The surface covered by the binder lies mainly toward the C-terminal end of a transcriptional regulator from Alteromonadales. It combines a few helical residues with a loop stretch in which acidic side chains give way to aromatic, aliphatic and basic ones. The binder is an antibody Fv, numbered sequentially along each chain. Nothing here was measured: structures and binding outcomes alike are computed.

The target, possibly a single domain of the protein, has the sequence: MSIKALQEAIKFSGGQAALADKLGKKQGHISMWIRRGKIPAEMVLKIEKVSNVPRHELRSDLYPPEEYCFLCRNVGHK

The starting Fv is: VH: QVQLKQSGPGLVQPSQSLSITCTVSGFTSTSASDHWVRQSPGKGLEWLGVIFADDDIYYNTPFTSRLSINKDNSKSQVFFKMNSLQSNDTAIYYCARQQSPSQAYFDYWGQGTLVTVSA VL: DILLTQSPVILSVSPGERVSFSCRASQSVNNYLHWYQQRTNGSPRLLIKYASQPMSGIPSRFSGSGSGTDFTLSINSVESEDIADYYCQQVFYPPVTFGAGTKLELK

This is the structural model for those sequences.
Amino acid sequence: MSIKALQEAIKFSGGQAALADKLGKKQGHISMWIRRGKIPAEMVLKIEKVSNVPRHELRSDLYPPEEYCFLCRNVGHK
Amino acid sequence: QVQLKQSGPGLVQPSQSLSITCTVSGFTSTSASDHWVRQSPGKGLEWLGVIFADDDIYYNTPFTSRLSINKDNSKSQVFFKMNSLQSNDTAIYYCARQQSPSQAYFDYWGQGTLVTVSA
Amino acid sequence: DILLTQSPVILSVSPGERVSFSCRASQSVNNYLHWYQQRTNGSPRLLIKYASQPMSGIPSRFSGSGSGTDFTLSINSVESEDIADYYCQQVFYPPVTFGAGTKLELK
Repeated sequence: MSIKALQEAIKFSGGQAALADKLGKKQGHISMWIRRGKIPAEMVLKIEKVSNVPRHELRSDLYPPEEYCFLCRNVGHK
Repeated sequence: QVQLKQSGPGLVQPSQSLSITCTVSGFTSTSASDHWVRQSPGKGLEWLGVIFADDDIYYNTPFTSRLSINKDNSKSQVFFKMNSLQSNDTAIYYCARQQSPSQAYFDYWGQGTLVTVSA
Repeated sequence: DILLTQSPVILSVSPGERVSFSCRASQSVNNYLHWYQQRTNGSPRLLIKYASQPMSGIPSRFSGSGSGTDFTLSINSVESEDIADYYCQQVFYPPVTFGAGTKLELK
């Protein structure tokens, strides 16, 4: 998981407090995610929606980049 | 050469439905995905959705309640229907073909269908 | 949604000049950034796929560069047939989005 992606989301939103407000959270939650280097799984899609940072950059373990060519299909077997 | 030819009405009354058929000629493929894009002075180029080769469909969020995309592979046709049109839906509507399932770009575009929704 | 900001709005040039078009994404799109040309009354025409790869049949004067958030389309010697609107498109993350375009015109 890249802490840089969370930092990009913070920058896009205008700061930790601003991002927290958009998510219905406190700034302290954002600080804790930074310290742990890990975004809670349930927050990934919400952060993506409010910040436009892709889910596969926020949590690549949950959303691998190769699964996120959303225009690609594995039709080679059929 | 692959060509996409569009049909459908040009003038639509408010709250009516819009239907456009995109007919593909030339080399046809069952592995292609077909996209719909509109272009208006107010919002520019706006992606509306896609029907994939495996029949999966993805609509851009603002249109999910009123947009329907279907296809008939035996006729090489893709169908676009949008309900409840208003004046801000006035635009040129395009179909665009993503020929390869592993390549995320649109190889071919239709000629466009100008749709005017009367005020 | 990923915002693509194109600048400038209008480029006014003389034939033979070099011109560059800027596209900036609100977040990384890796190299999933494409460039289109649209002439008056025409459909969009894909010029450059994946930031830097020209489509077959595109004149060699067109080139693209960049990755992540900052992208450039260049024409190294503008010809009169290049007068058109130019759009960037990202296909990295849904929904597919386009920039507002840059108009290329002759002085």

Each design is compared with the parent sequence, the best one so far, and its swaps are carried forward only if it improves on that parent.

## Design 1: three loops

The predicted binding of the heavy Ser102Lys/light Ser28Ala/light Tyr93Phe variant parallels that of the parent sequence. The swaps add a positive charge in CDR-H3 and remove hydroxyls from CDR-L1 and CDR-L3. Neither Fv is placed reliably on the target, so there are no contacts to interpret.

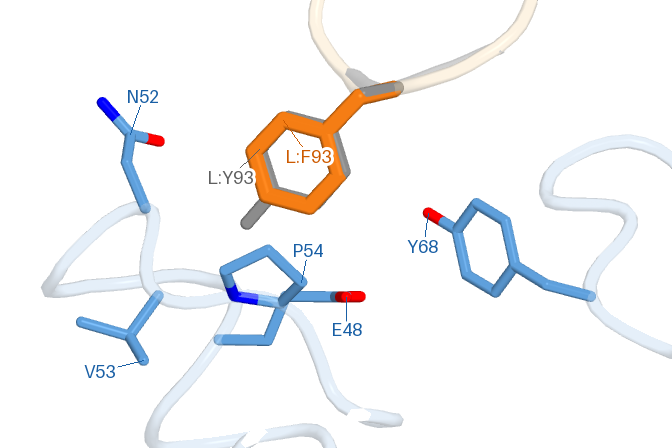
Light Tyr93Phe near target Asn52, Pro54 and Tyr68, with the old binder laid onto the new pose, the old side chain gray, the new one orange and target residues blue. Here and below, any dashes link polar atoms that lie close in one sampled model; the text counts only contacts that most of the models share.

## Design 2: heavy 101

With heavy Pro101Gly, the binder is predicted to hold the target about as tightly as before. Glycine generally frees a backbone that proline restrains, but the binding mode stays undefined with either residue in CDR-H3.

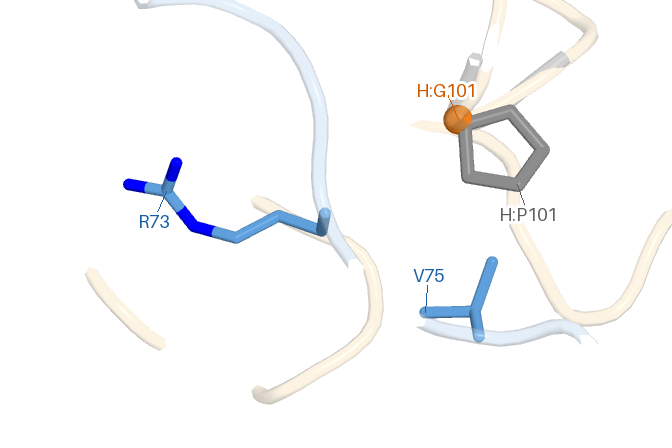
Heavy Pro101Gly near target Arg73 and Val75, with the old binder laid onto the new pose.

## Design 3: heavy 52 and 102, light 92

My reading of heavy Phe52Trp/heavy Ser102Asn/light Phe92Leu is a probable gain in predicted affinity, and this becomes the parent sequence. A well-defined complex now emerges. Heavy Trp52, in CDR-H2, lies against target Phe70, Leu71 and Arg73. Light Leu92, in CDR-L3, touches target Cys69 and hydrogen-bonds, backbone to backbone, with target Phe70. Heavy Asn102 makes no lasting contact. The broad indole and smaller leucine plausibly suit this hydrophobic stretch, although no swap is tested alone.

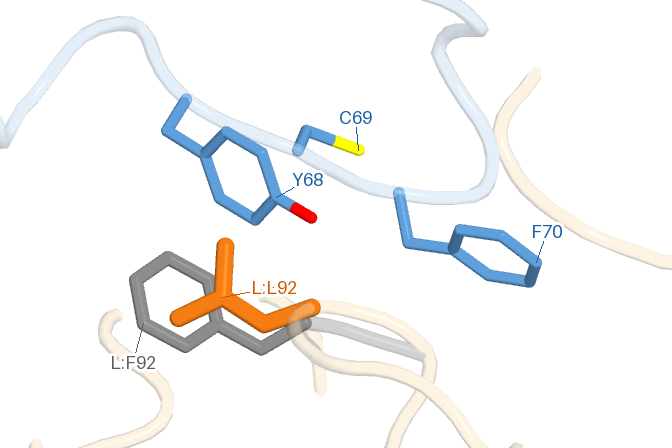
Light Phe92Leu beside target Tyr68, Cys69 and Phe70, with the old binder laid onto the new pose.

## Design 4: both third loops

In predicted binding, heavy Ala104Phe/heavy Tyr105Glu/light Leu92Ser falls far below the parent sequence. Previously, heavy Ala104 rested on target Leu71, heavy Tyr105 grazed it, and light Leu92 met target Cys69. The variant has no dependable placement. Bulk and charge near the target leucine may both be unwelcome, and serine offers little nonpolar surface.

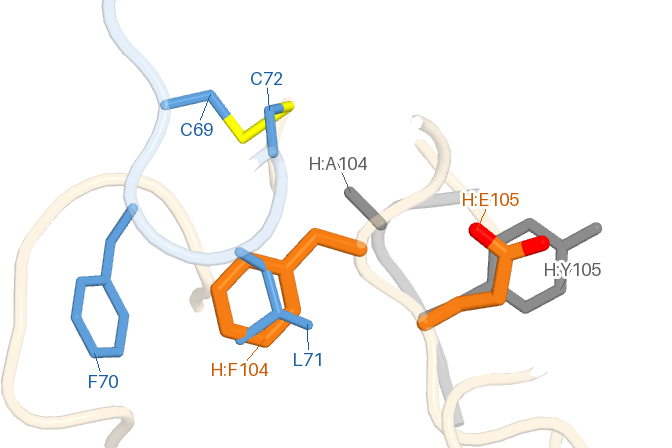
Heavy Ala104Phe/heavy Tyr105Glu laid onto the parent pose, near target Cys69 through Cys72.

## Design 5: heavy 50 and 52, light 93

With heavy Val50Asp/heavy Trp52Tyr/light Tyr93Phe, the binder is expected to bind less tightly. In the parent, heavy Val50 brushes target Phe70, heavy Trp52 covers that same residue, and light Tyr93 leans on target Tyr68. The pose becomes uncertain, perhaps because a carboxylate and a smaller ring make poorer neighbours for the target phenylalanine.

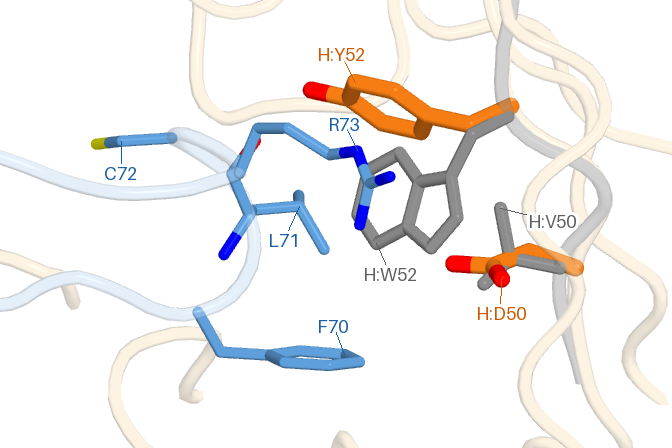
Heavy Val50Asp/heavy Trp52Tyr laid onto the parent pose, near target Phe70 through Arg73.

## Design 6: light 30

Light Asn30Tyr probably brings a loss in predicted affinity. This CDR-L1 asparagine has no persistent target contact, yet its replacement leaves the complex poorly defined. The contacts do not explain the result.

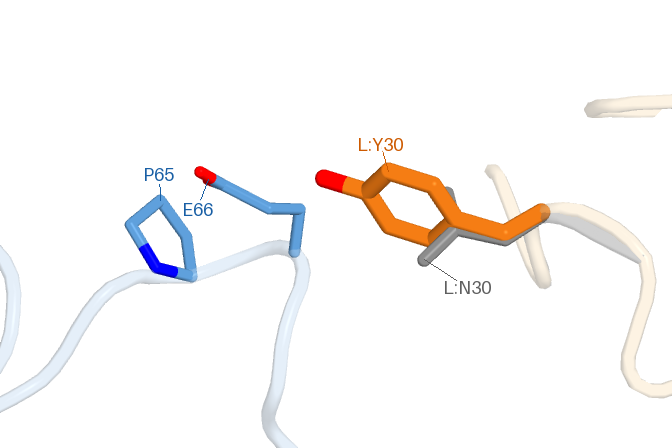
Light Asn30Tyr laid onto the parent pose, near target Pro65 and Glu66.

## Design 7: heavy 98

The heavy Gln98Phe variant underperforms the parent sequence in modelled binding. The CDR-H3 glutamine sits against target Leu71 and hydrogen-bonds to its backbone, whereas the variant finds no convincing pose. Phenylalanine is bulkier and its side chain cannot make that bond, which suggests that this position needs a polar group even beside a hydrophobic residue.

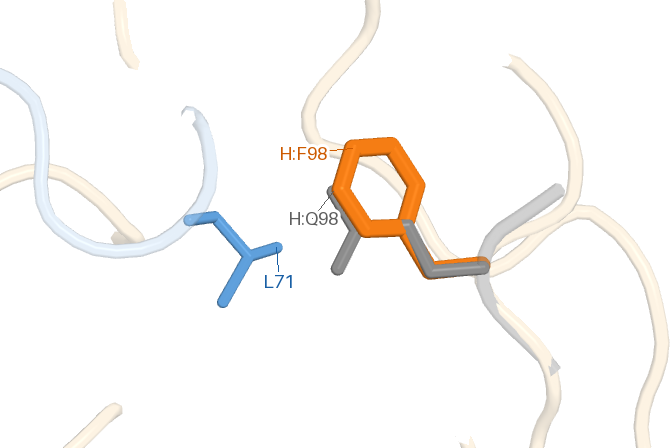
Heavy Gln98Phe laid onto the parent pose, beside target Leu71.

## Design 8: CDR-H2 and heavy 101

With heavy Trp52Phe/heavy Asp54Leu/heavy Asp56Ala/heavy Pro101Gly, computed binding appears weaker. Both parent aspartates form salt bridges with target Arg73, which heavy Trp52 also contacts, while heavy Pro101 touches target Cys72. Removing the charges and shrinking the ring plausibly leaves the arginine unsupported, though the variant cannot be positioned with confidence.

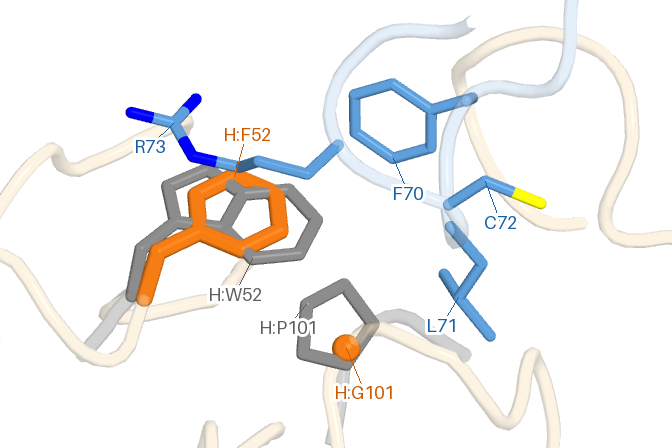
Heavy Trp52Phe/heavy Pro101Gly laid onto the parent pose, near target Phe70 through Arg73.

## Design 9: four loops

I read heavy Tyr58Arg/heavy Ala104Gly/light Tyr32Lys/light Leu92Ala as a likely loss of predicted affinity. In the parent, heavy Tyr58 meets target Phe70, heavy Ala104 meets target Leu71, light Tyr32 spans target Cys69 and Cys72, and light Leu92 adjoins target Cys69. Each becomes charged or smaller, presumably eroding nonpolar packing, and no clear pose remains.

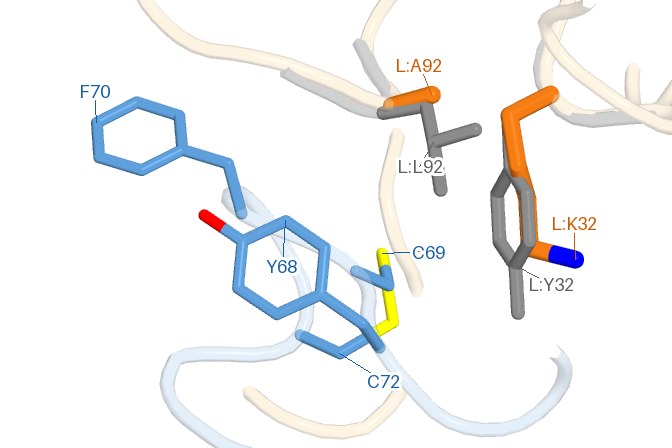
Light Tyr32Lys/light Leu92Ala laid onto the parent pose, near target Tyr68, Cys69, Phe70 and Cys72.

## Design 10: heavy 52 and 54, light 96

Predicted binding for heavy Trp52Asp/heavy Asp54Glu/light Val96Met trails the parent sequence. A small acid replaces the indole over target Phe70 and Leu71, an acid paired with target Arg73 lengthens, and methionine replaces a compact valine against target Phe70. Any of these could explain why the complex loses definition.

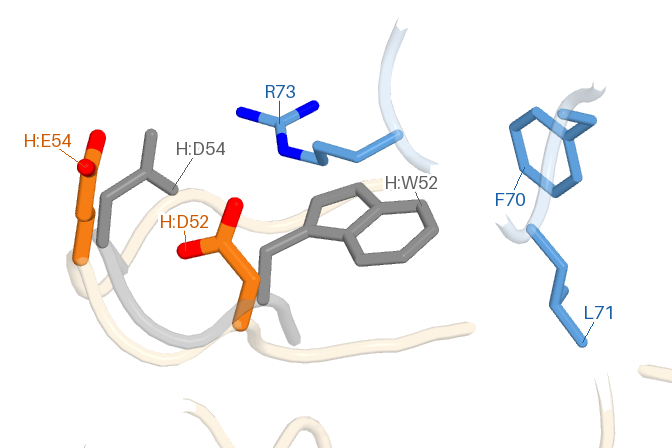
Heavy Trp52Asp/heavy Asp54Glu laid onto the parent pose, near target Phe70, Leu71 and Arg73.

## Design 11: heavy 56

With heavy Asp56Gln, the modelled binder appears to bind about as tightly, so the parent sequence stands. The salt bridge to target Arg73 gives way to packing against target Lys49. That bridge seems dispensable, perhaps because heavy Asp54 remains or because the new contact compensates.

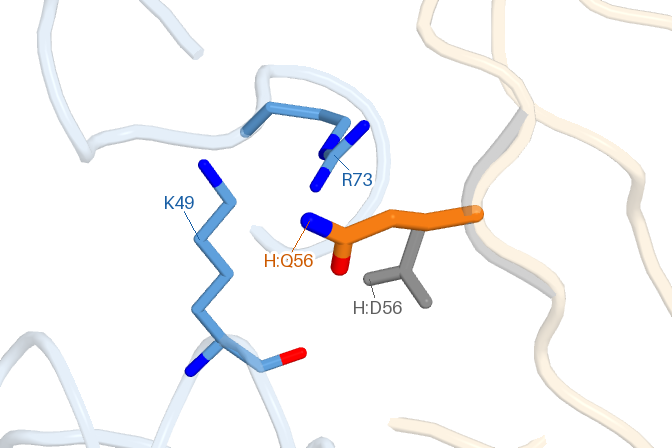
Heavy Asp56Gln near target Lys49 and Arg73, with the old binder laid onto the new pose.

## Design 12: heavy 52, 101 and 103

Heavy Trp52Phe/heavy Pro101Ser/heavy Gln103Asn probably lowers computed affinity. Heavy Gln103 has no stable target contact, but the other swaps shrink the ring over target Phe70, Leu71 and Arg73 and remove the proline against target Cys72. Reduced packing may account for the unresolved pose.

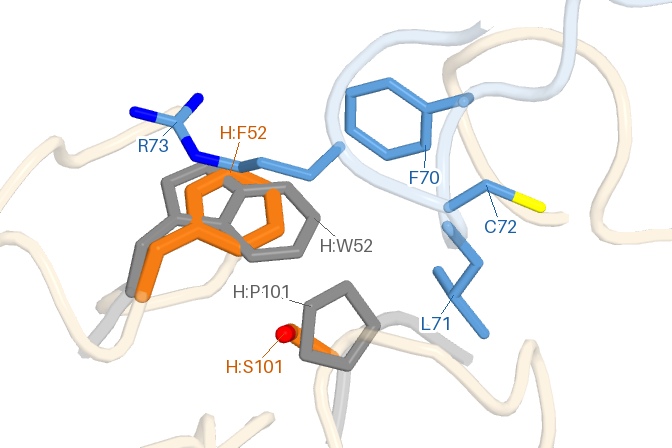
Heavy Trp52Phe/heavy Pro101Ser laid onto the parent pose, near target Phe70 through Arg73.

## Design 13: heavy 54 and 105, light 96

The heavy Asp54Glu/heavy Tyr105Asp/light Val96Ser variant falls short of the parent sequence in predicted binding. Glutamate keeps the charge facing target Arg73 but alters its reach. The other swaps put polar groups where tyrosine skimmed target Leu71 and valine touched target Phe70. Placement becomes unreliable, possibly because those target residues prefer nonpolar surroundings.

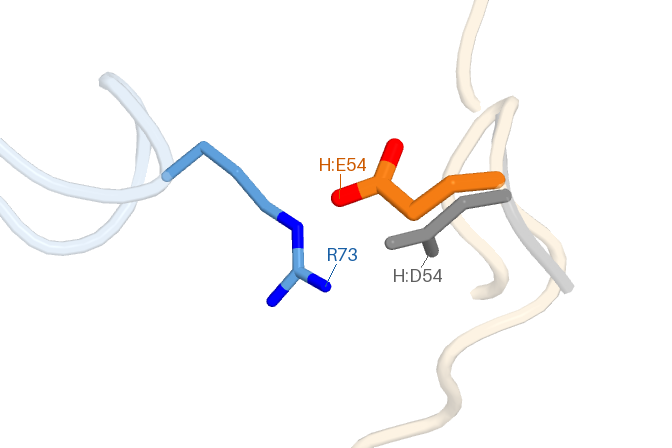
Heavy Asp54Glu laid onto the parent pose, beside target Arg73.

## Design 14: heavy 103 and 106, light 92

With heavy Gln103Asn/heavy Phe106Ile/light Leu92Phe, the binder is predicted to hold less tightly. It loses the heavy-chain ring against target Leu71 and restores the starting phenylalanine where light Leu92 met target Cys69 and Phe70. No trustworthy pose results, suggesting that shape matters as well as hydrophobicity.

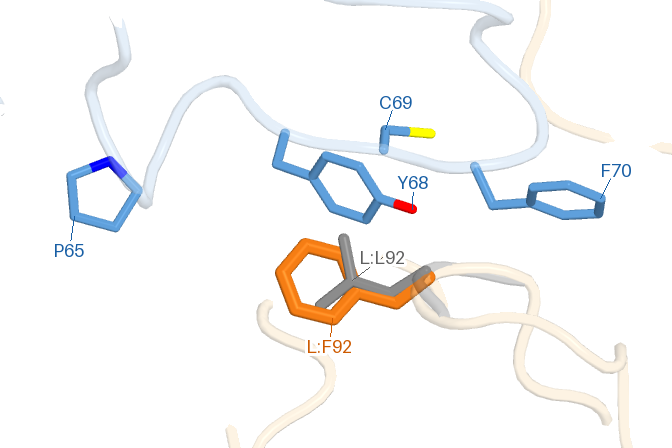
Light Leu92Phe laid onto the parent pose, near target Pro65, Tyr68, Cys69 and Phe70.

## Design 15: heavy 56 and the light loops

My reading of heavy Asp56Trp/light Asn30Tyr/light Ala51Val/light Tyr93Ser is a probable large gain in predicted affinity, and all four swaps enter the parent sequence. Heavy Trp56 gives up the salt bridge and spreads across target Lys49, Val50 and Arg73. Such packing makes chemical sense, since lysine and arginine have long nonpolar stems. Light Tyr30 reaches target Pro65 and Glu66, where asparagine made no lasting contact. Light Ser93 trades packing on target Tyr68 for a hydrogen bond to target Glu57. Light position 51, in CDR-L2, remains without a steady partner.

Elsewhere, heavy Trp52 and the backbone of heavy Ile57 gain hydrogen bonds to target Asn52, and heavy Tyr58 reaches target Phe12. Heavy Pro101 and light Tyr32 leave target Cys72, and heavy Ala104 leaves target Leu71. Broader coverage may underlie the gain, but no single swap can be credited. Light Asn30Tyr was unfavorable alone, so either its effect depends on context or the others outweigh it.

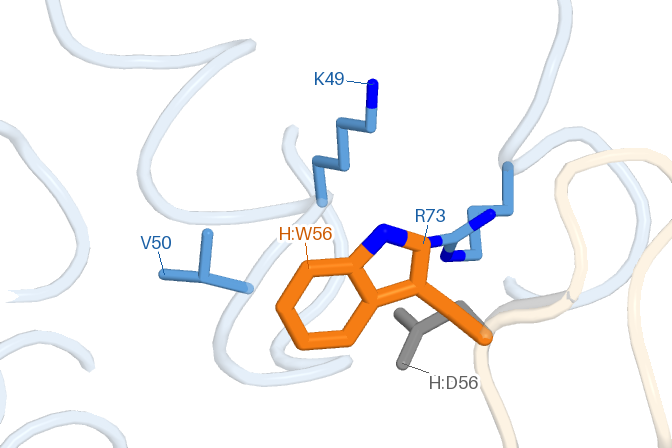
Heavy Asp56Trp near target Lys49, Val50 and Arg73, with the old binder laid onto the new pose.

## Design 16: two swaps per chain

In modelled binding, heavy Trp52Leu/heavy Phe106Tyr/light Tyr30Thr/light Ser93Arg greatly underperforms the parent sequence. Leucine cannot reproduce the indole's hydrogen bond to target Asn52, and tyrosine brings a hydroxyl toward target Leu71. Threonine offers less surface to target Pro65 and Glu66, while arginine, despite its complementary charge, may be too long to replace serine at target Glu57. The pose is indeterminate, and these possible causes cannot be separated.

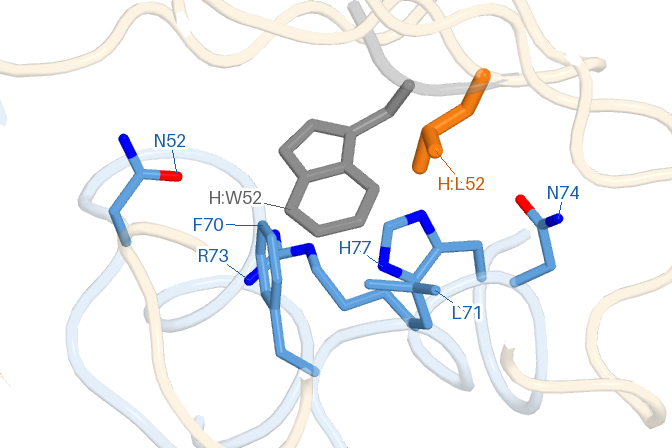
Heavy Trp52Leu among target residues including Asn52, Phe70, Leu71 and Arg73.

## Design 17: light 32

With light Tyr32Trp, the binder is predicted to bind more tightly, and the swap is kept. The CDR-L1 tyrosine hydrogen-bonded to the backbone of target Glu67 and Tyr68 and lay against target Tyr68 and Cys69. Tryptophan instead bonds to the backbone of target Pro65 and covers target Glu67, Tyr68, Cys69 and Cys72. The larger ring probably helps by extending the packing while retaining a donor, even though heavy Ile57 loses its backbone bond to target Asn52.

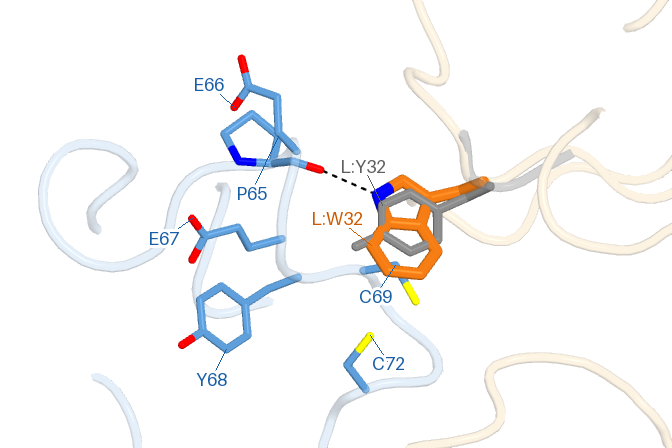
Light Tyr32Trp beside target Pro65 through Cys69 and Cys72.

## What the predictions favor

Design 17 is the best overall, with a confidently modelled interface and predicted binding far above that of the starting Fv.

Its sequence is: VH: QVQLKQSGPGLVQPSQSLSITCTVSGFTSTSASDHWVRQSPGKGLEWLGVIWADDWIYYNTPFTSRLSINKDNSKSQVFFKMNSLQSNDTAIYYCARQQSPNQAYFDYWGQGTLVTVSA VL: DILLTQSPVILSVSPGERVSFSCRASQSVYNWLHWYQQRTNGSPRLLIKYVSQPMSGIPSRFSGSGSGTDFTLSINSVESEDIADYYCQQVLSPPVTFGAGTKLELK

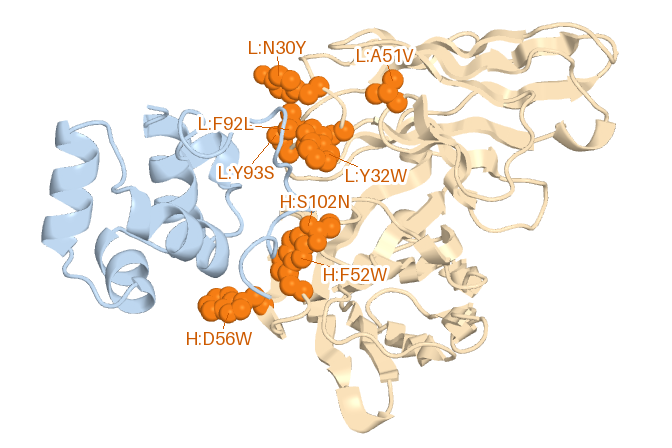
The whole final complex, with the target pale blue, the binder pale orange and side chains that differ from the start as orange spheres.

The predictions favor a closely fitted nonpolar enclosure for target Phe70 and Leu71. Heavy Trp52 touches both. Heavy Trp47 of the framework, heavy Tyr58, light Pro94 and light Val96 surround the phenylalanine, while heavy Phe106 and light Val91 meet the leucine. Hydrogen bonds to this stretch of target backbone come from heavy Gln98 and the main chain of light Val91 and Leu92.

Around that core, the favored residues are broad aromatics: tryptophan at light 32, the only gain traced to a single swap, and, with less direct support, tryptophan at heavy 56 and tyrosine at light 30. Short polar side chains complete the interface, with heavy Asp54 facing target Arg73 and light Ser93 facing target Glu57.

The predictions disfavor phenylalanine in place of heavy Gln98. On the evidence of combined swaps only, they also argue against shrinking heavy Trp52, replacing light Leu92 or heavy Phe106, and introducing charge around target Phe70 and Leu71.